# Reading a minibinder's interface with MobC

The target is the plasmid mobilization relaxosome protein MobC from Lachnospiraceae: MKEKQPYEKPKMTFVENQPERRKSLKKEKIVPVRFTNWQYECLQNEAREHGYGANISGYIRSQVLVDHTTPQLSKEIRKCEYQINRIVNNIKQCKNSIYVTKEEQKILQEYIEKIYMGQQQCYGKYHIYSKDNQEKLLELEKELKAVGYEIFDILNDMLLGKITVYQKEILIEKLKLVEKFLNM

The starting design is a 90-residue minibinder: GEMIMKPYSVIESVLGDDADSFKDYFNEHGAEFADFGTFDFDSDEEELDYMMDVARGYFLNELKNAESDEKREKLAAAYEEAMKKLKALL

Predicted starting complex, target first:
């Protein structure tokens, strides 16, 4: 009998390129750069879409610094992204269950979209190192993981067609809580 | 520690003759459940969470494609057993 093992894991890791946190992150150098009106509008839209809001300079720094283009808190952000992806992927799978109505599917899809938008805003707010930002992201991961387990328990019943009306109400409550965590 | 069965092996044991179906699903779709470039889990808990997510995807797909209520009942029982055994690994 052949021993049953999963496939060999790929050895892929993201390189953490941020040194230990500096005492001051003060931005002391100015490099004047000119853009056409069209280029500037593109930057405004991209910064907004990537969760930087009106912080175009922060967005530019994140895109052009090869050894530092990864956010200073990139490991912490990736742990939050992992928990968010788990929640969203499980909702996507379950919303397509034969036991989920078209109306329920639409509601769940709306929450998936809200959660991704909140993720982008969260990334824009908390990617620069500060002790407060680091602590917020660590707490956020813990909160997302905990609420994720509650969501997954409900989704297990949804997958099997055993979900109650009460459980559906709780699921929506927890999805609102996830959105709240990401918008604060 | 205790002797710990790998999460993948737990799913195989529950599926028995259907284990090759899960293996095919895992090879085709398993990466979709992992953070890109992070198959190197930080803990046994993270690996378990990953495999529970993969198992959920597999059983949902099989339930959707099941041709009879008898098949769906067998899949539901297998899913419940797999998730119970996976949670017991914590």

The site is mostly helical. MobC offers positive charges at Lys79, Arg86 and Lys145, polar groups at Asn90, Gln93 and Asn156, and nonpolar surface at Phe152, Leu155, Leu159 and Leu160. The binder faces it mainly with helices 3 and 4 and the loop before helix 3.

All structures and effects on binding here come from a model's predictions, not from measurements. Each design is compared with the baseline, the best design so far.

## Helix 3 and the loop before it

R56F, in helix 3, gives much higher predicted affinity. The binder's Arg56 hydrogen-bonds to target Asn90 and Asn156, whereas Phe56 rests against target Asn90, Gln93, Phe152, Leu155, Met158 and Leu159. A hydrophobic ring probably suits this largely nonpolar patch better than a charge does. This design becomes the baseline.

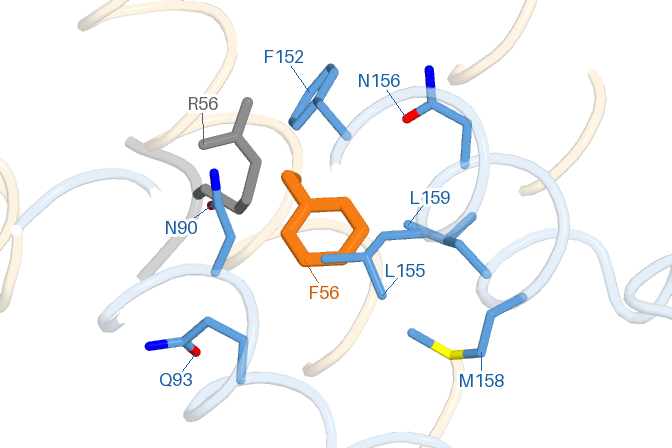
R56F is shown with the old side chain gray, the new one orange, and target residues, including Asn90, Phe152 and Leu159, blue. Dashes in these pictures mark polar contacts in a single prediction; only those that persist from model to model count as bonds in the text.

With Y50V/G57Y, also in helix 3, predicted binding is far weaker. Binder Tyr50 and Gly57 only graze target Tyr82 and Gln93, respectively, and the variant cannot be placed reliably. A tyrosine may not fit where glycine sits, but neither mutation is tested alone.

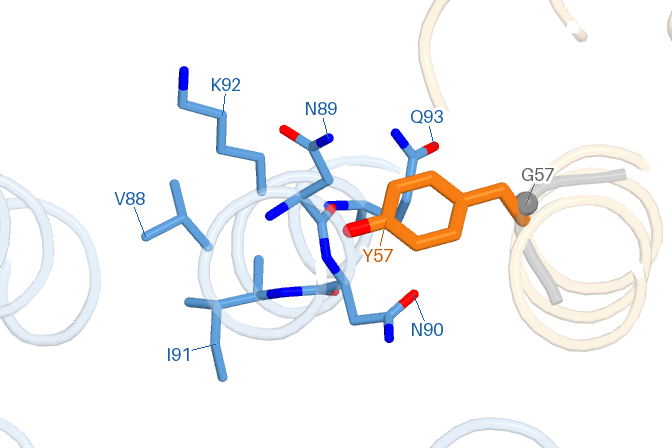
G57Y is shown near target Asn89, Asn90 and Gln93, with the variant laid onto the earlier pose.

E45F reduces predicted binding. Glu45, in binder helix 3, forms a salt bridge with target Lys145 and a hydrogen bond with Tyr149. Phenylalanine can make neither and finds no lasting partner as the binder shifts, which likely explains the loss.

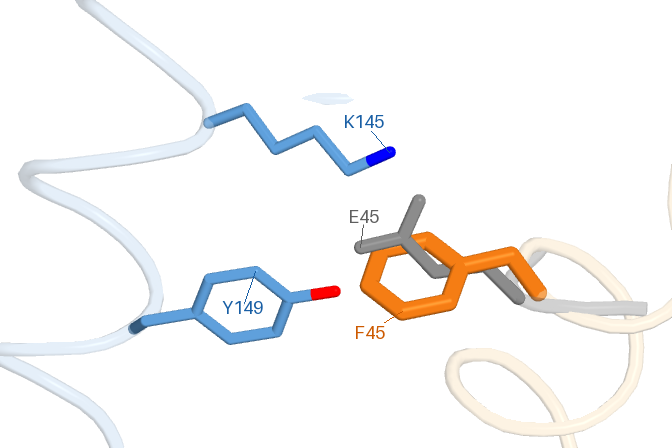
E45F is shown near target Lys145 and Tyr149, with the old binder laid onto the new pose.

G37F/N61Q leaves predicted binding essentially unchanged. In the binder's loop, Phe37 reaches target Tyr82 where glycine has no steady contact, while position 61 in helix 3 stays disengaged. An added contact need not bring a gain, and neither mutation is kept.

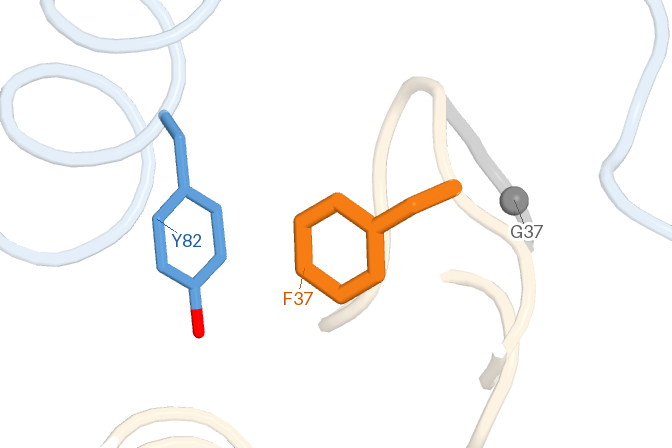
G37F is shown beside target Tyr82, with the old binder laid onto the new pose.

## Either side of helix 3

The predicted effect of Y79N, in helix 4, is strongly negative. Binder Tyr79 hydrogen-bonds to target Asn156 and lies across Asn156, Leu159 and Leu160. Asparagine retains the hydrogen bond and the Leu160 contact, but the binder moves, and its helix 3 loses touch with target Met158 and Asn96. Reduced nonpolar coverage may be the cost on this baseline.

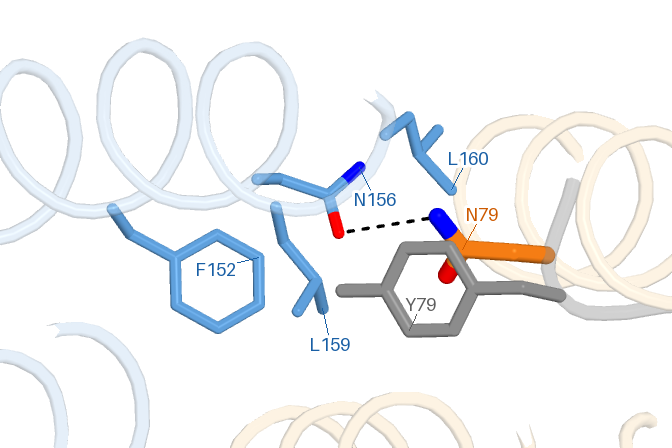
Y79N is shown with target Phe152, Asn156, Leu159 and Leu160.

For the loop mutations F36Y/T38S, predicted affinity is about the same. Binder Phe36 leans on target Arg78, whereas Tyr36 hydrogen-bonds to target Glu81, perhaps an even trade. Neither residue at binder position 38 holds a contact, and the baseline stands.

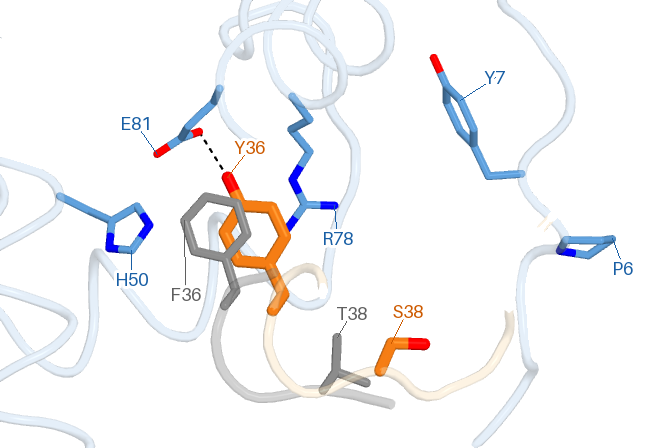
F36Y/T38S is shown with target residues including Tyr7, Arg78 and Glu81.

## Along helices 3 and 4

D49N/D53E makes predicted binding much weaker. Binder Asn49 lacks aspartate's salt bridge to target Arg86 and its hydrogen bond to Tyr149. Binder Glu53 preserves the bonds to target Arg86 and Asn90, but the binder shifts and its Glu45 loses its partners. Either the missing charge or the longer side chain could upset this polar network.

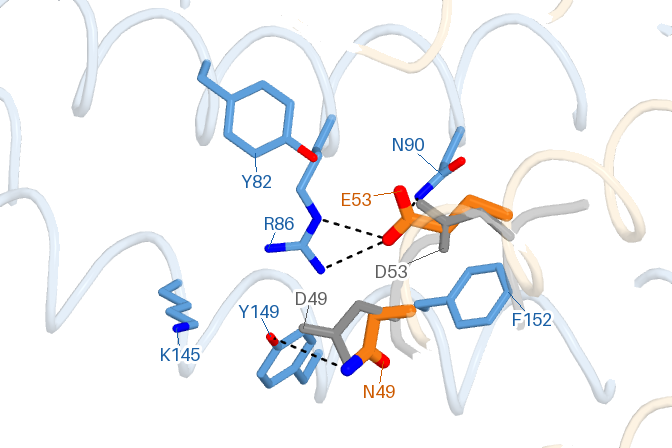
D49N/D53E is shown with target residues including Arg86, Asn90, Lys145 and Tyr149.

With D35P/L60A, predicted binding is improved. In the binder's loop, Pro35 stays against target Tyr82 but gives up aspartate's salt bridge to Arg78. In helix 3, Leu60 touches target Gln93, Ser97, Met158 and Leu159, while Ala60 keeps only Gln93. As the binder resettles, its Phe56 reaches target Cys94 and its Arg72 reaches target Ile98. Proline may stiffen the loop, or alanine may allow a closer fit, but their effects cannot be separated. Both enter the baseline.

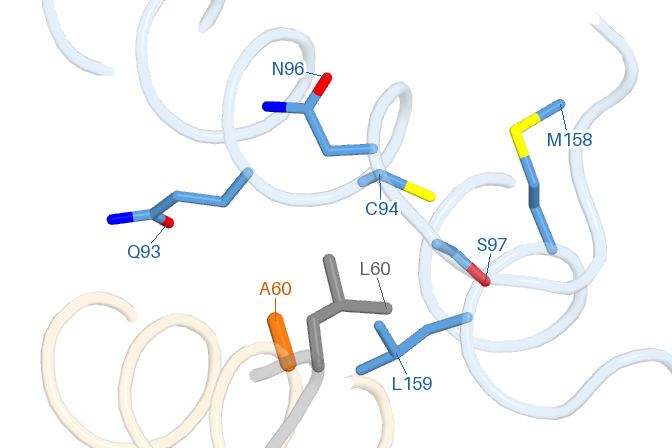
L60A is shown with target residues including Gln93, Ser97, Met158 and Leu159.

F36L/Y79F has little predicted effect and is not kept. Binder Leu36 touches target Arg78 as phenylalanine does. Binder Phe79 covers the same residues as tyrosine without bonding to target Asn156, suggesting that the hydroxyl is dispensable here.

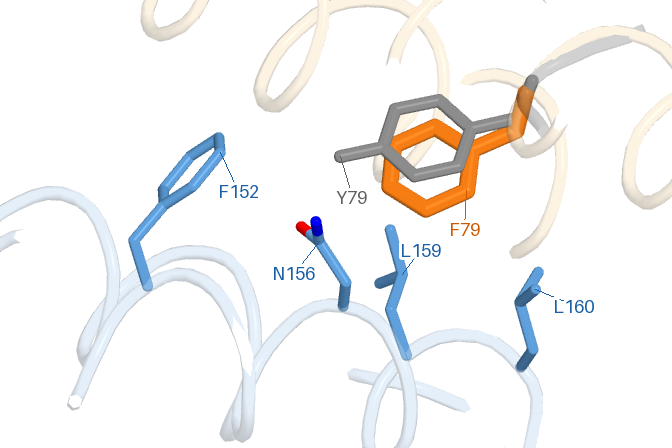
Y79F is shown with target Phe152, Asn156, Leu159 and Leu160.

For D53M/K64E, in helix 3, predicted affinity is far lower. Binder Met53 touches target Arg86 but cannot replace aspartate's salt bridge, and the binder moves. Its position 64 only brushes the target either way, so the lost bridge is the likelier cause, though the charge reversal could contribute.

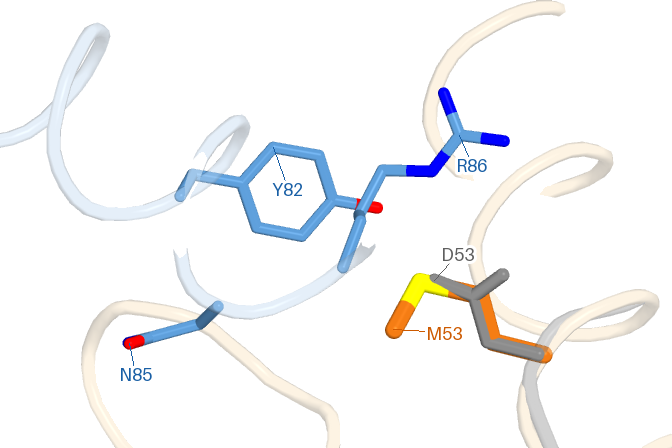
D53M is shown near target Tyr82, Asn85 and Arg86, with the old binder laid onto the new pose.

## The rim and the center

L90R, at the binder's C-terminus, leaves predicted binding about level. Arginine reaches target Tyr149, where leucine has no stable contact, but this brings no clear benefit and the baseline keeps leucine.

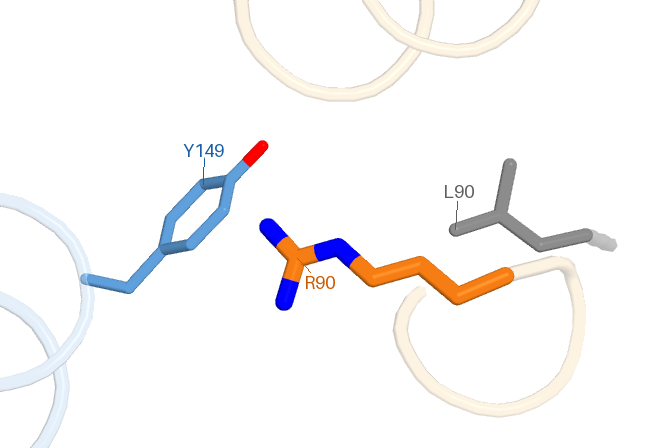
L90R is shown beside target Tyr149.

With F56L, predicted affinity hardly changes. Binder Leu56 still meets target Asn90, Gln93, Cys94 and Phe152 but no longer Leu155 or Leu159, while binder Asp53 regains a hydrogen bond to target Asn90. Hydrophobic character seems to matter more here than an aromatic ring. Phe56 stays in the baseline.

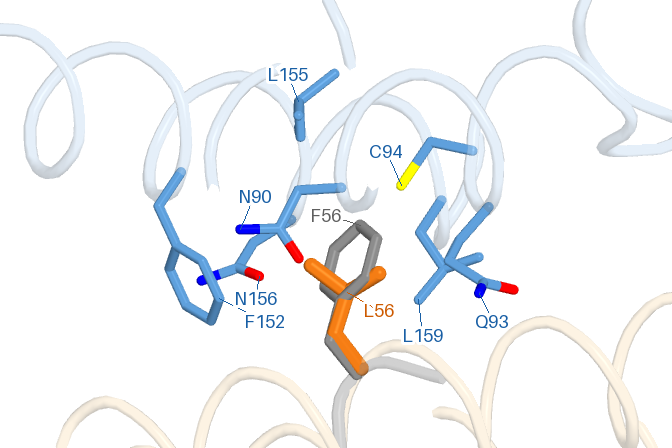
F56L is shown with target residues including Cys94, Phe152, Leu155 and Leu159.

The predicted effect of F33Y/Y50L is roughly neutral. In binder helix 2, Tyr33 hydrogen-bonds to target Gln93, which phenylalanine simply rests against. Binder Leu50, like tyrosine, only skims target Tyr82. Both mutations appear tolerated, but neither is carried forward.

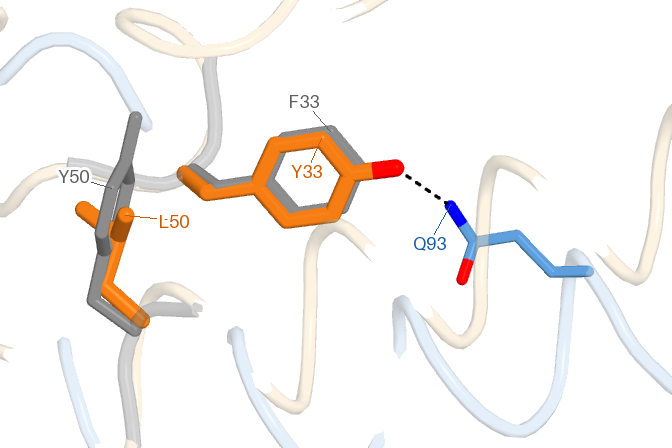
F33Y/Y50L is shown with target Gln93, with the old binder laid onto the new pose.

D53Q weakens predicted binding. Binder Gln53 touches target Arg86 and hydrogen-bonds to Asn90, but aspartate's salt bridge is gone. In the altered pose, binder Asp49 and Glu45 also lose their bridges to target Arg86 and Lys145. The charge on Asp53 may therefore help position the whole helix.

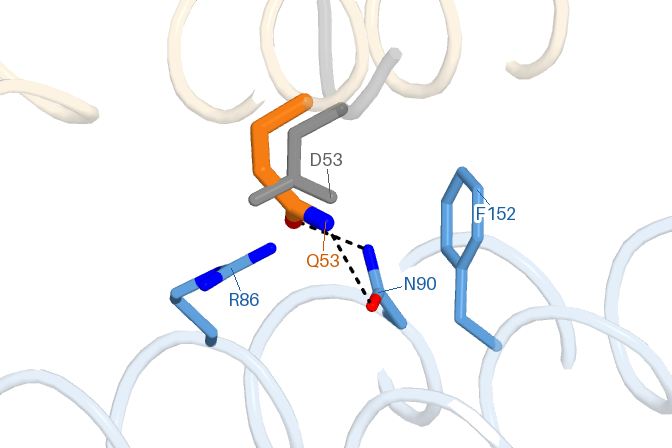
D53Q is shown with target Arg86, Asn90 and Phe152.

Y79N/L90R gives stronger predicted binding, and both mutations are kept. Binder Asn79 again holds the hydrogen bond to target Asn156 and the contact with Leu160 while giving up Leu159. Binder Arg90 meets target Tyr149, and binder Phe56 gains target Asn156. L90R alone is neutral on this baseline, so Y79N appears to help in its company, despite being strongly unfavorable earlier. The contacts do not explain the reversal, which may depend on Arg90, on D35P/L60A, or on both.

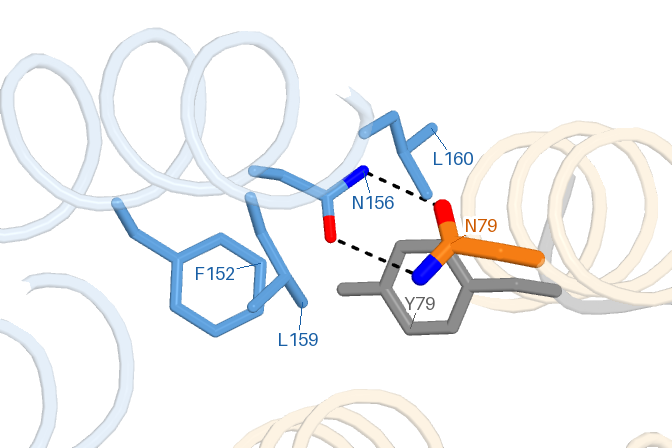
Y79N is shown amid target Phe152, Asn156, Leu159 and Leu160.

## The whole interface

The best design overall carries D35P/R56F/L60A/Y79N/L90R: GEMIMKPYSVIESVLGDDADSFKDYFNEHGAEFAPFGTFDFDSDEEELDYMMDVAFGYFANELKNAESDEKREKLAAANEEAMKKLKALR

Its predicted affinity is much higher than the starting design's, and its interface is modelled with confidence.

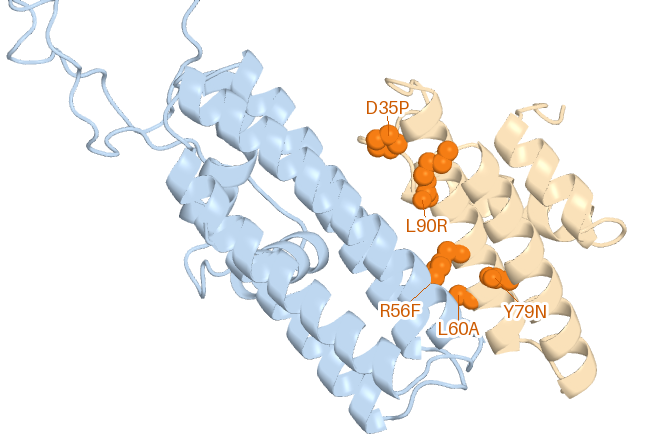
The final complex is shown with the target pale blue, the binder pale orange, and side chains that differ from the start as orange spheres.

The predictions favor a hydrophobic side chain at binder position 56, phenylalanine or leucine rather than arginine, against the patch around target Phe152. They also favor an acidic stripe along helix 3, with Glu45 facing target Lys145 and Asp49 and Asp53 facing target Arg86. Designs that neutralize any of these acids have weaker predicted binding, as does the one pairing Val50 with a bulky Tyr57.

Elsewhere on the binder, the predictions favor Pro35 with Ala60 and, on that background, Asn79 with Arg90. Without those partners, position 79 does better keeping its ring. Positions 33, 36 and 37 tolerate the mutations tried, but their new contacts bring no clear predicted gain.